# Shaping a minibinder against a bacterial HTH cro/C1-type domain-containing protein

An acidic surface interrupted by nonpolar patches poses two chemical problems: a binder must compensate the carboxylates it takes out of water, and it must fit the hydrophobic surface between them. The target here, a bacterial HTH cro/C1-type domain-containing protein, presents such a site to a helical minibinder.

Target sequence: MSKLLKQAAEHWRYVAPLLTPPQTEADYDALVEALDELLDEIGGTEQHPLAALASQVGDLIAAYDAEHYPIPDAPGHEVLRYLMNEHGLNQSDLPEIGAQSVVSEILNGKRQLNVRHIRALAERFKVPADVFL

Starting binder sequence: SRRERRRERRKKIREIRGEFLDKFRQRLKIAKAMGEDLEELIEETLEEFIEYVKNSDDPDLSLLKSDVVLFRKQMRNLI

All structures and shifts in binding are computed predictions, not measurements. Each design is made from the reference, the best binder so far, and its changes are carried forward only if they improve on it.

## L21F, R25T and R27V

Carrying L21F, R25T and R27V, the design is predicted to bind far more weakly than the starting reference. All three helix 1 positions disengage: L21 leaves target I71, R27 leaves target Y82, and R25 gives up its packing, backbone hydrogen bonds and salt bridge to target E78. The cost of each cannot be separated.

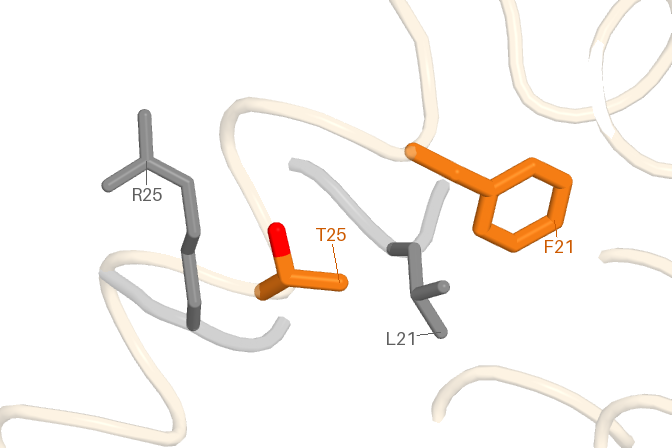
R25T and L21F, with the old binder laid onto the new pose, old side chains gray and new ones orange; target residues, otherwise blue, are too distant to draw. Each close-up shows one of several predicted models, with close polar atoms joined by dashes; the text goes by what most predictions agree on, which may be fewer bonds.

## Q74H

Introduced into the reference, Q74H produces no net change in predicted binding. On helix 3, glutamine only grazes target D65, whereas histidine hydrogen-bonds to it and rests against target A62. The added contacts bring no evident benefit.

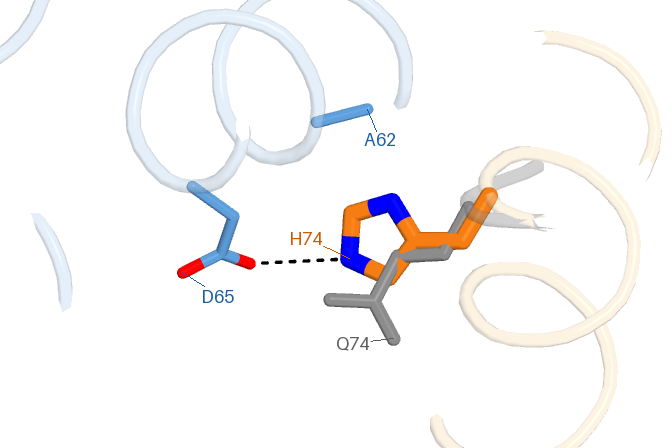
Q74H beside target A62 and D65.

## R10A, R14Q and L70F

The set R10A, R14Q and L70F falls far below the reference in predicted binding. Both helix 1 positions let go of the target, removing salt bridges to its E25, D29 and E33. Binder F70 keeps target I61 but loses L35. Lost charge pairing is a plausible cause, though the bulkier ring may contribute.

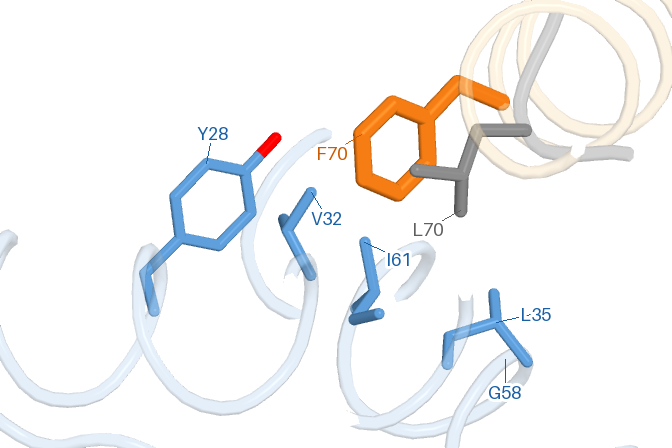
L70F among target Y28, V32, L35, G58 and I61.

## Q26W

Where Q26W is made, modelled affinity drops. This helix 1 position trades a hydrogen bond with target E78 for packing against target Y82, which binder R27 ceases to touch. The indole may be too large to fit without disturbing its neighbours.

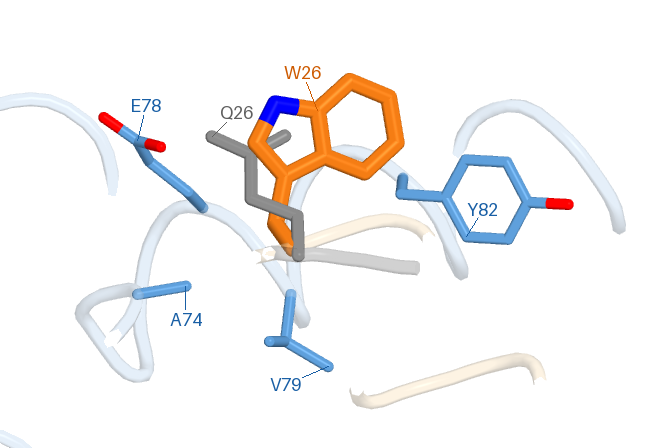
Q26W with target A74, E78, V79 and Y82.

## K29M, L70H and K73R

Together, K29M, L70H and K73R greatly weaken predicted binding. Binder K29 hydrogen-bonds to the backbone of target A74, V131 and L133; methionine cannot, and lies along the target's I71–P75 loop instead. Binder H70 gains a hydrogen bond to target D36, and R73 keeps the salt bridge to target D59. The whole binder docks differently, which obscures individual effects.

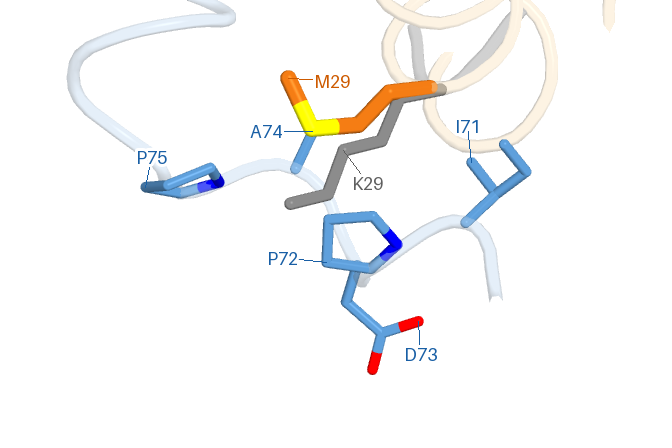
K29M beside target I71 to P75, with the old binder laid onto the new pose.

## D22F, R25K and V69F

With D22F, R25K and V69F, the design is expected to bind more strongly, and it becomes the reference. Binder D22 has no lasting contact, but F22 covers target I71, P72, A74, P75 and E78. Binder K25 pairs with target D73, where arginine paired with E78. On helix 3, F69 reaches beyond target L39 to L35, A54 and S55. Replacing a carboxylate with a ring plausibly suits a loop that is both nonpolar and acidic, although this design isolates no single change.

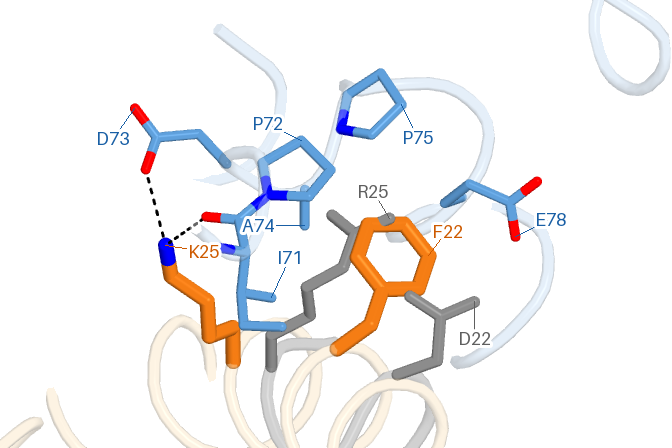
R25K and D22F against target I71 to P75 and E78.

## R10F

In the new reference, R10F leaves computed binding about the same. The ring stays against target D29 and V32 but cannot reproduce arginine's salt bridges to D29 and E33. Either packing compensates or those bridges contribute little.

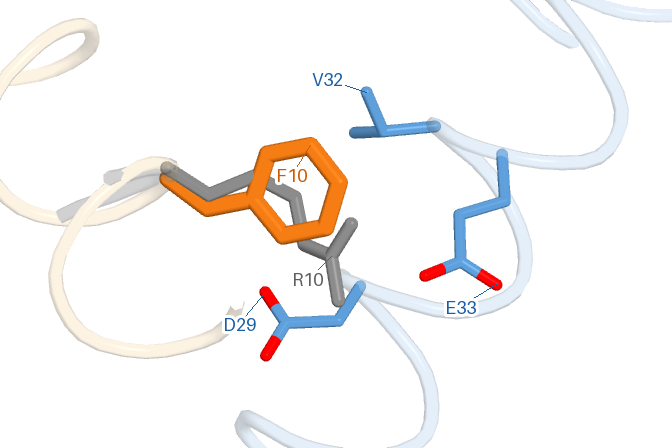
R10F with target D29, V32 and E33.

## K25R, M34L and F49L

The combination K25R, M34L and F49L matches the reference in predicted binding. Binder R25 retains the bridge to target D73 and the hydrogen bond to the I71 backbone, while L34 still meets target V127. Position 49, on binder helix 2, makes no sustained target contact in either form.

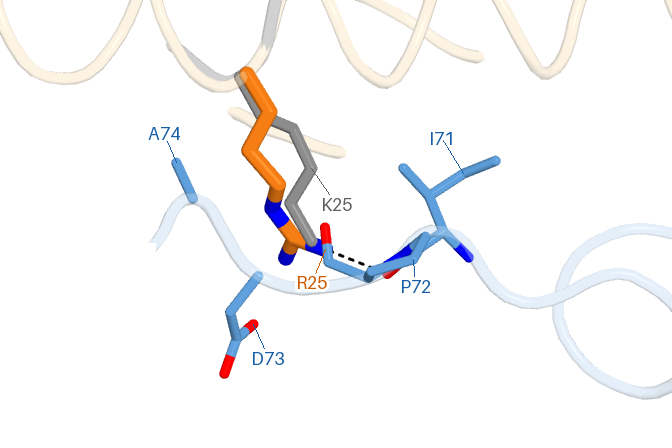
K25R beside target I71, P72, D73 and A74.

## K29F, S66I and F69N

Under K29F, S66I and F69N, predicted affinity falls sharply. Binder F29 touches target D130 and V131 but lacks lysine's hydrogen bonds. On helix 3, I66 and N69 both detach from the patch around target L35, D36 and L39. Two separate regions suffer at once, and either could account for the decline.

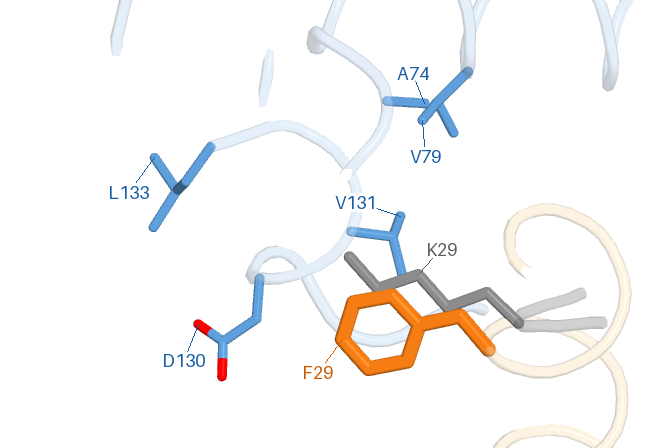
K29F among target A74, V79, D130, V131 and L133.

## R6K

R6K has no appreciable effect on modelled binding. Near the start of helix 1, arginine forms a salt bridge with target E33, which the shorter lysine scarcely reaches. This peripheral pair appears dispensable.

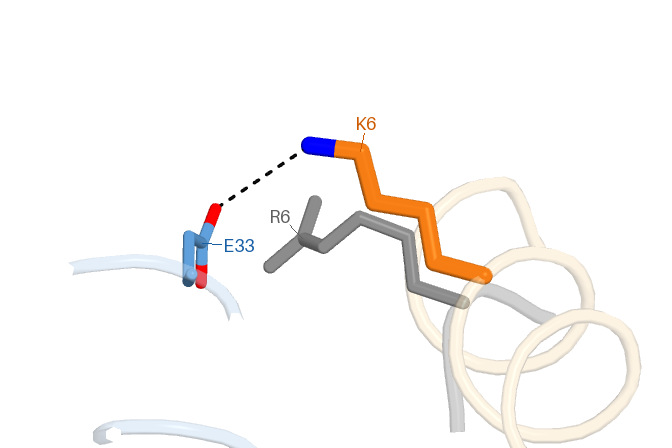
R6K near target E33.

## K25R, S66A and F69V

Carrying K25R, S66A and F69V, the design is predicted to bind much as the reference does. Binder R25 still pairs with target D73, and A66 preserves serine's packing and backbone hydrogen bond to target D36. Binder V69 touches only target L39. Since positions 25 and 69 revert here without evident cost, F22 is the likeliest source of the earlier gain.

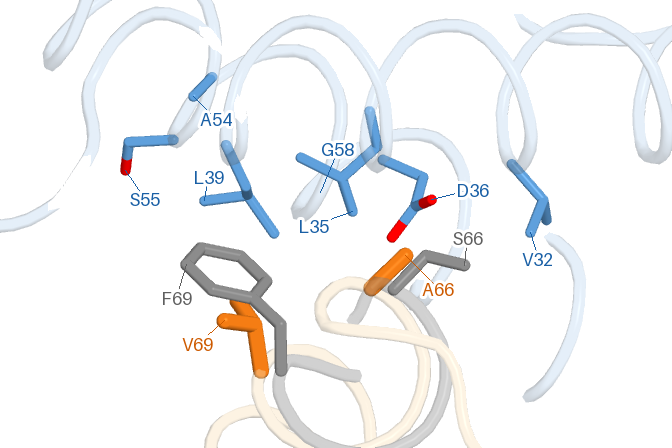
S66A and F69V with target residues including L35, D36, L39, A54 and S55.

## R14K, R27D and L64I

Introducing R14K, R27D and L64I produces a large loss in computed binding. Binder K14 stays against target Y28 and Y69 but loses the E25 salt bridge and Y69 hydrogen bond. Binder D27 hardly reaches target Y82, while I64 keeps its contact with target D36. Losing arginine's reach and adding negative charge near an acidic target may both matter.

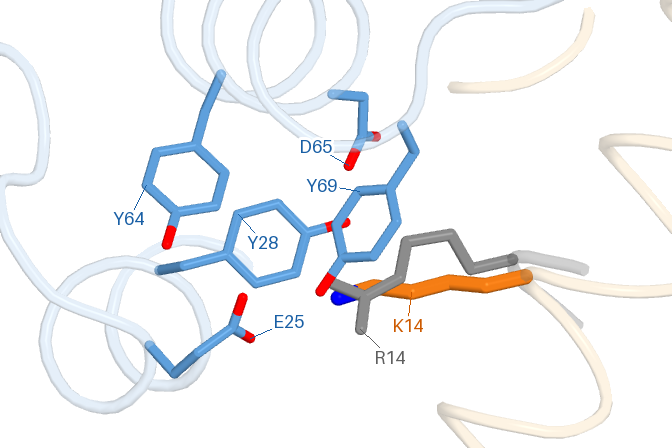
R14K among target E25, Y28, Y64, D65 and Y69.

## R7N, K29N and A33W

The set R7N, K29N and A33W underperforms the reference in predicted binding. Binder position 7 loses its bridge to target D29, and position 29 no longer reaches the target backbone. Binder W33 adds a hydrogen bond to the backbone of target K126 and packs against V127 and P128, but the design as a whole does not recover.

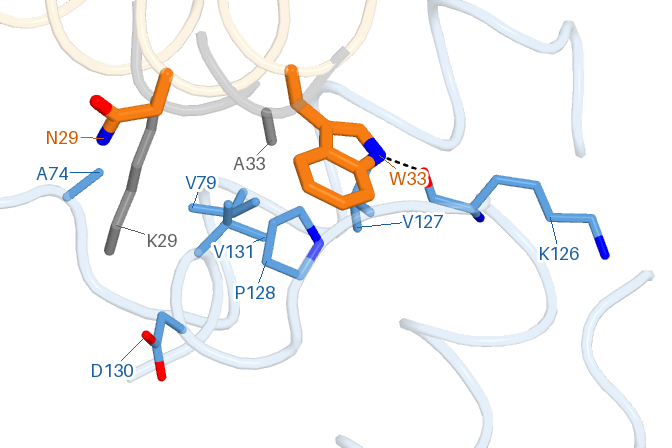
A33W and K29N with target residues including A74, K126, V127, P128 and V131.

## L64K

Where L64K is made, predicted affinity is preserved. Either side chain in this binder loop rests against target D36. Lysine forms no salt bridge there, so mere proximity to an acid seems to offer little.

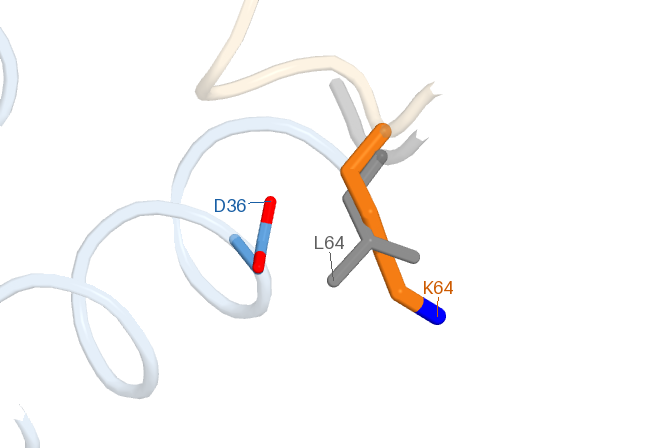
L64K beside target D36.

## G18V, F69D and Q74K

G18V, F69D and Q74K together have no net effect on modelled binding. Binder V18 settles against target I71, and K74 turns a hydrogen bond with target D65 into a salt bridge, while D69 retains only target L39. Gains and losses may cancel, or each may be small.

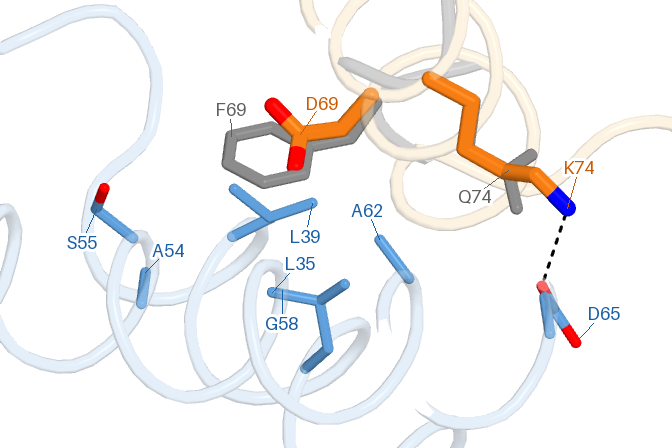
F69D and Q74K with target residues including L35, L39, S55 and D65.

## L21M

With L21M, the design is expected to bind no differently from the reference. Methionine lies against target I71 as leucine does, suggesting that either medium-sized nonpolar side chain suffices.

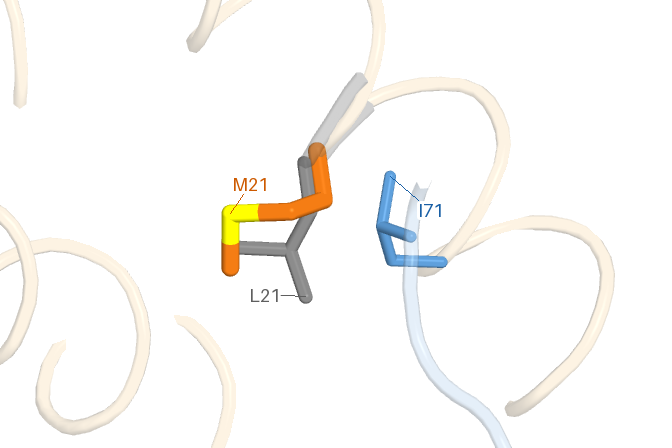
L21M against target I71.

## Q26I

Introduced into the reference, Q26I produces a gain in predicted binding and is carried forward. Glutamine here touches target A74 and E78 without its earlier hydrogen bond; isoleucine keeps both and adds target V79 and Y82. A compact, branched hydrophobe probably fits this patch better than the bulky tryptophan tried in the starting binder.

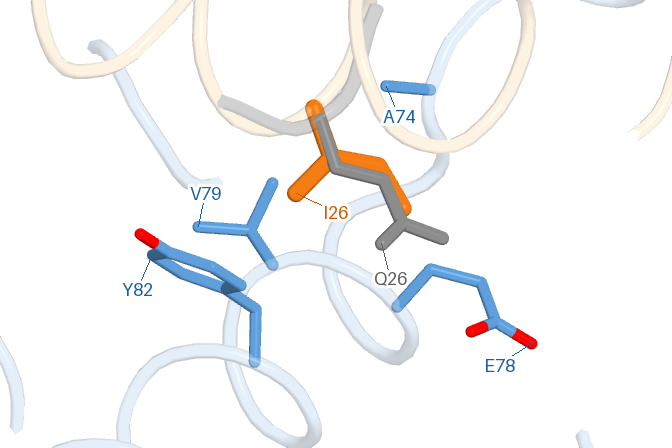
Q26I with target A74, E78, V79 and Y82.

## R17H

R17H matches the updated reference in computed binding. On helix 1, arginine hydrogen-bonds to target Y28 and forms a salt bridge with target D65, and histidine does neither. The contacts do not explain why this loss is tolerated.

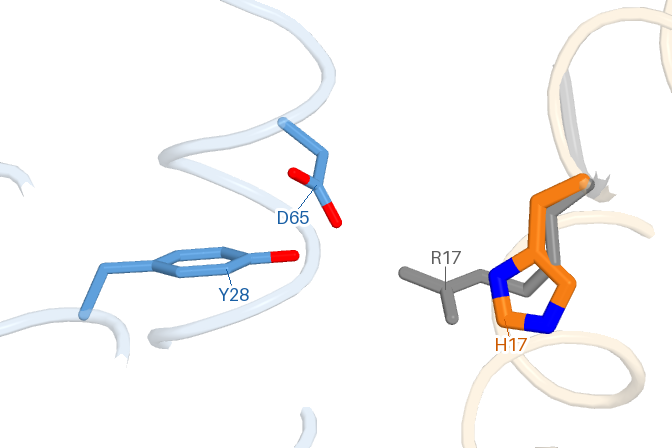
R17H near target Y28 and D65.

## The binder with D22F, R25K, Q26I and V69F

The best design carries D22F, R25K, Q26I and V69F. It is predicted to bind far better than the starting binder, with a confidently modelled interface.

Final binder sequence: SRRERRRERRKKIREIRGEFLFKFKIRLKIAKAMGEDLEELIEETLEEFIEYVKNSDDPDLSLLKSDVFLFRKQMRNLI

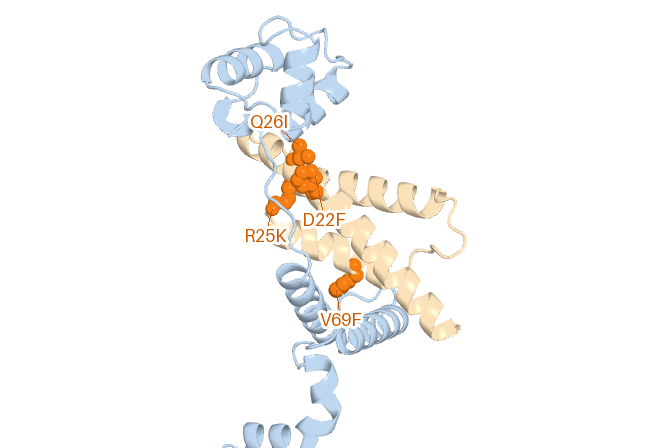
The final complex, with the target pale blue, the binder pale orange and the side chains that differ from the start as orange spheres.

## What the target wants from a binder

The predictions favor a nonpolar face on binder helix 1: an aromatic ring at 22 over the target's I71–P75 loop, and a compact hydrophobe at 26 against target V79 and Y82. Only the benefit at 26 is shown in isolation.

Around this face they favor basic residues with specific partners. Binder R14 pairs with target E25, lysine or arginine at 25 engages the target loop, R27 lies against target Y82, and K29 donates hydrogen bonds to the target backbone. Every design that replaces binder R14, R27 or K29 fares worse, although always alongside other changes.

On helix 3, the predictions favor keeping a small residue at 66 against target L35 and D36, and leucine at 70 against target L35 and I61, again on evidence from combined changes. Binder positions 6, 10, 17, 21, 64 and 74 tolerate the single changes tried, and 69 need not be aromatic. The choices to avoid are tryptophan at 26 and, less certainly, added bulk at 66, an acid at 27, or stripping helix 1 of the basic side chains that anchor it.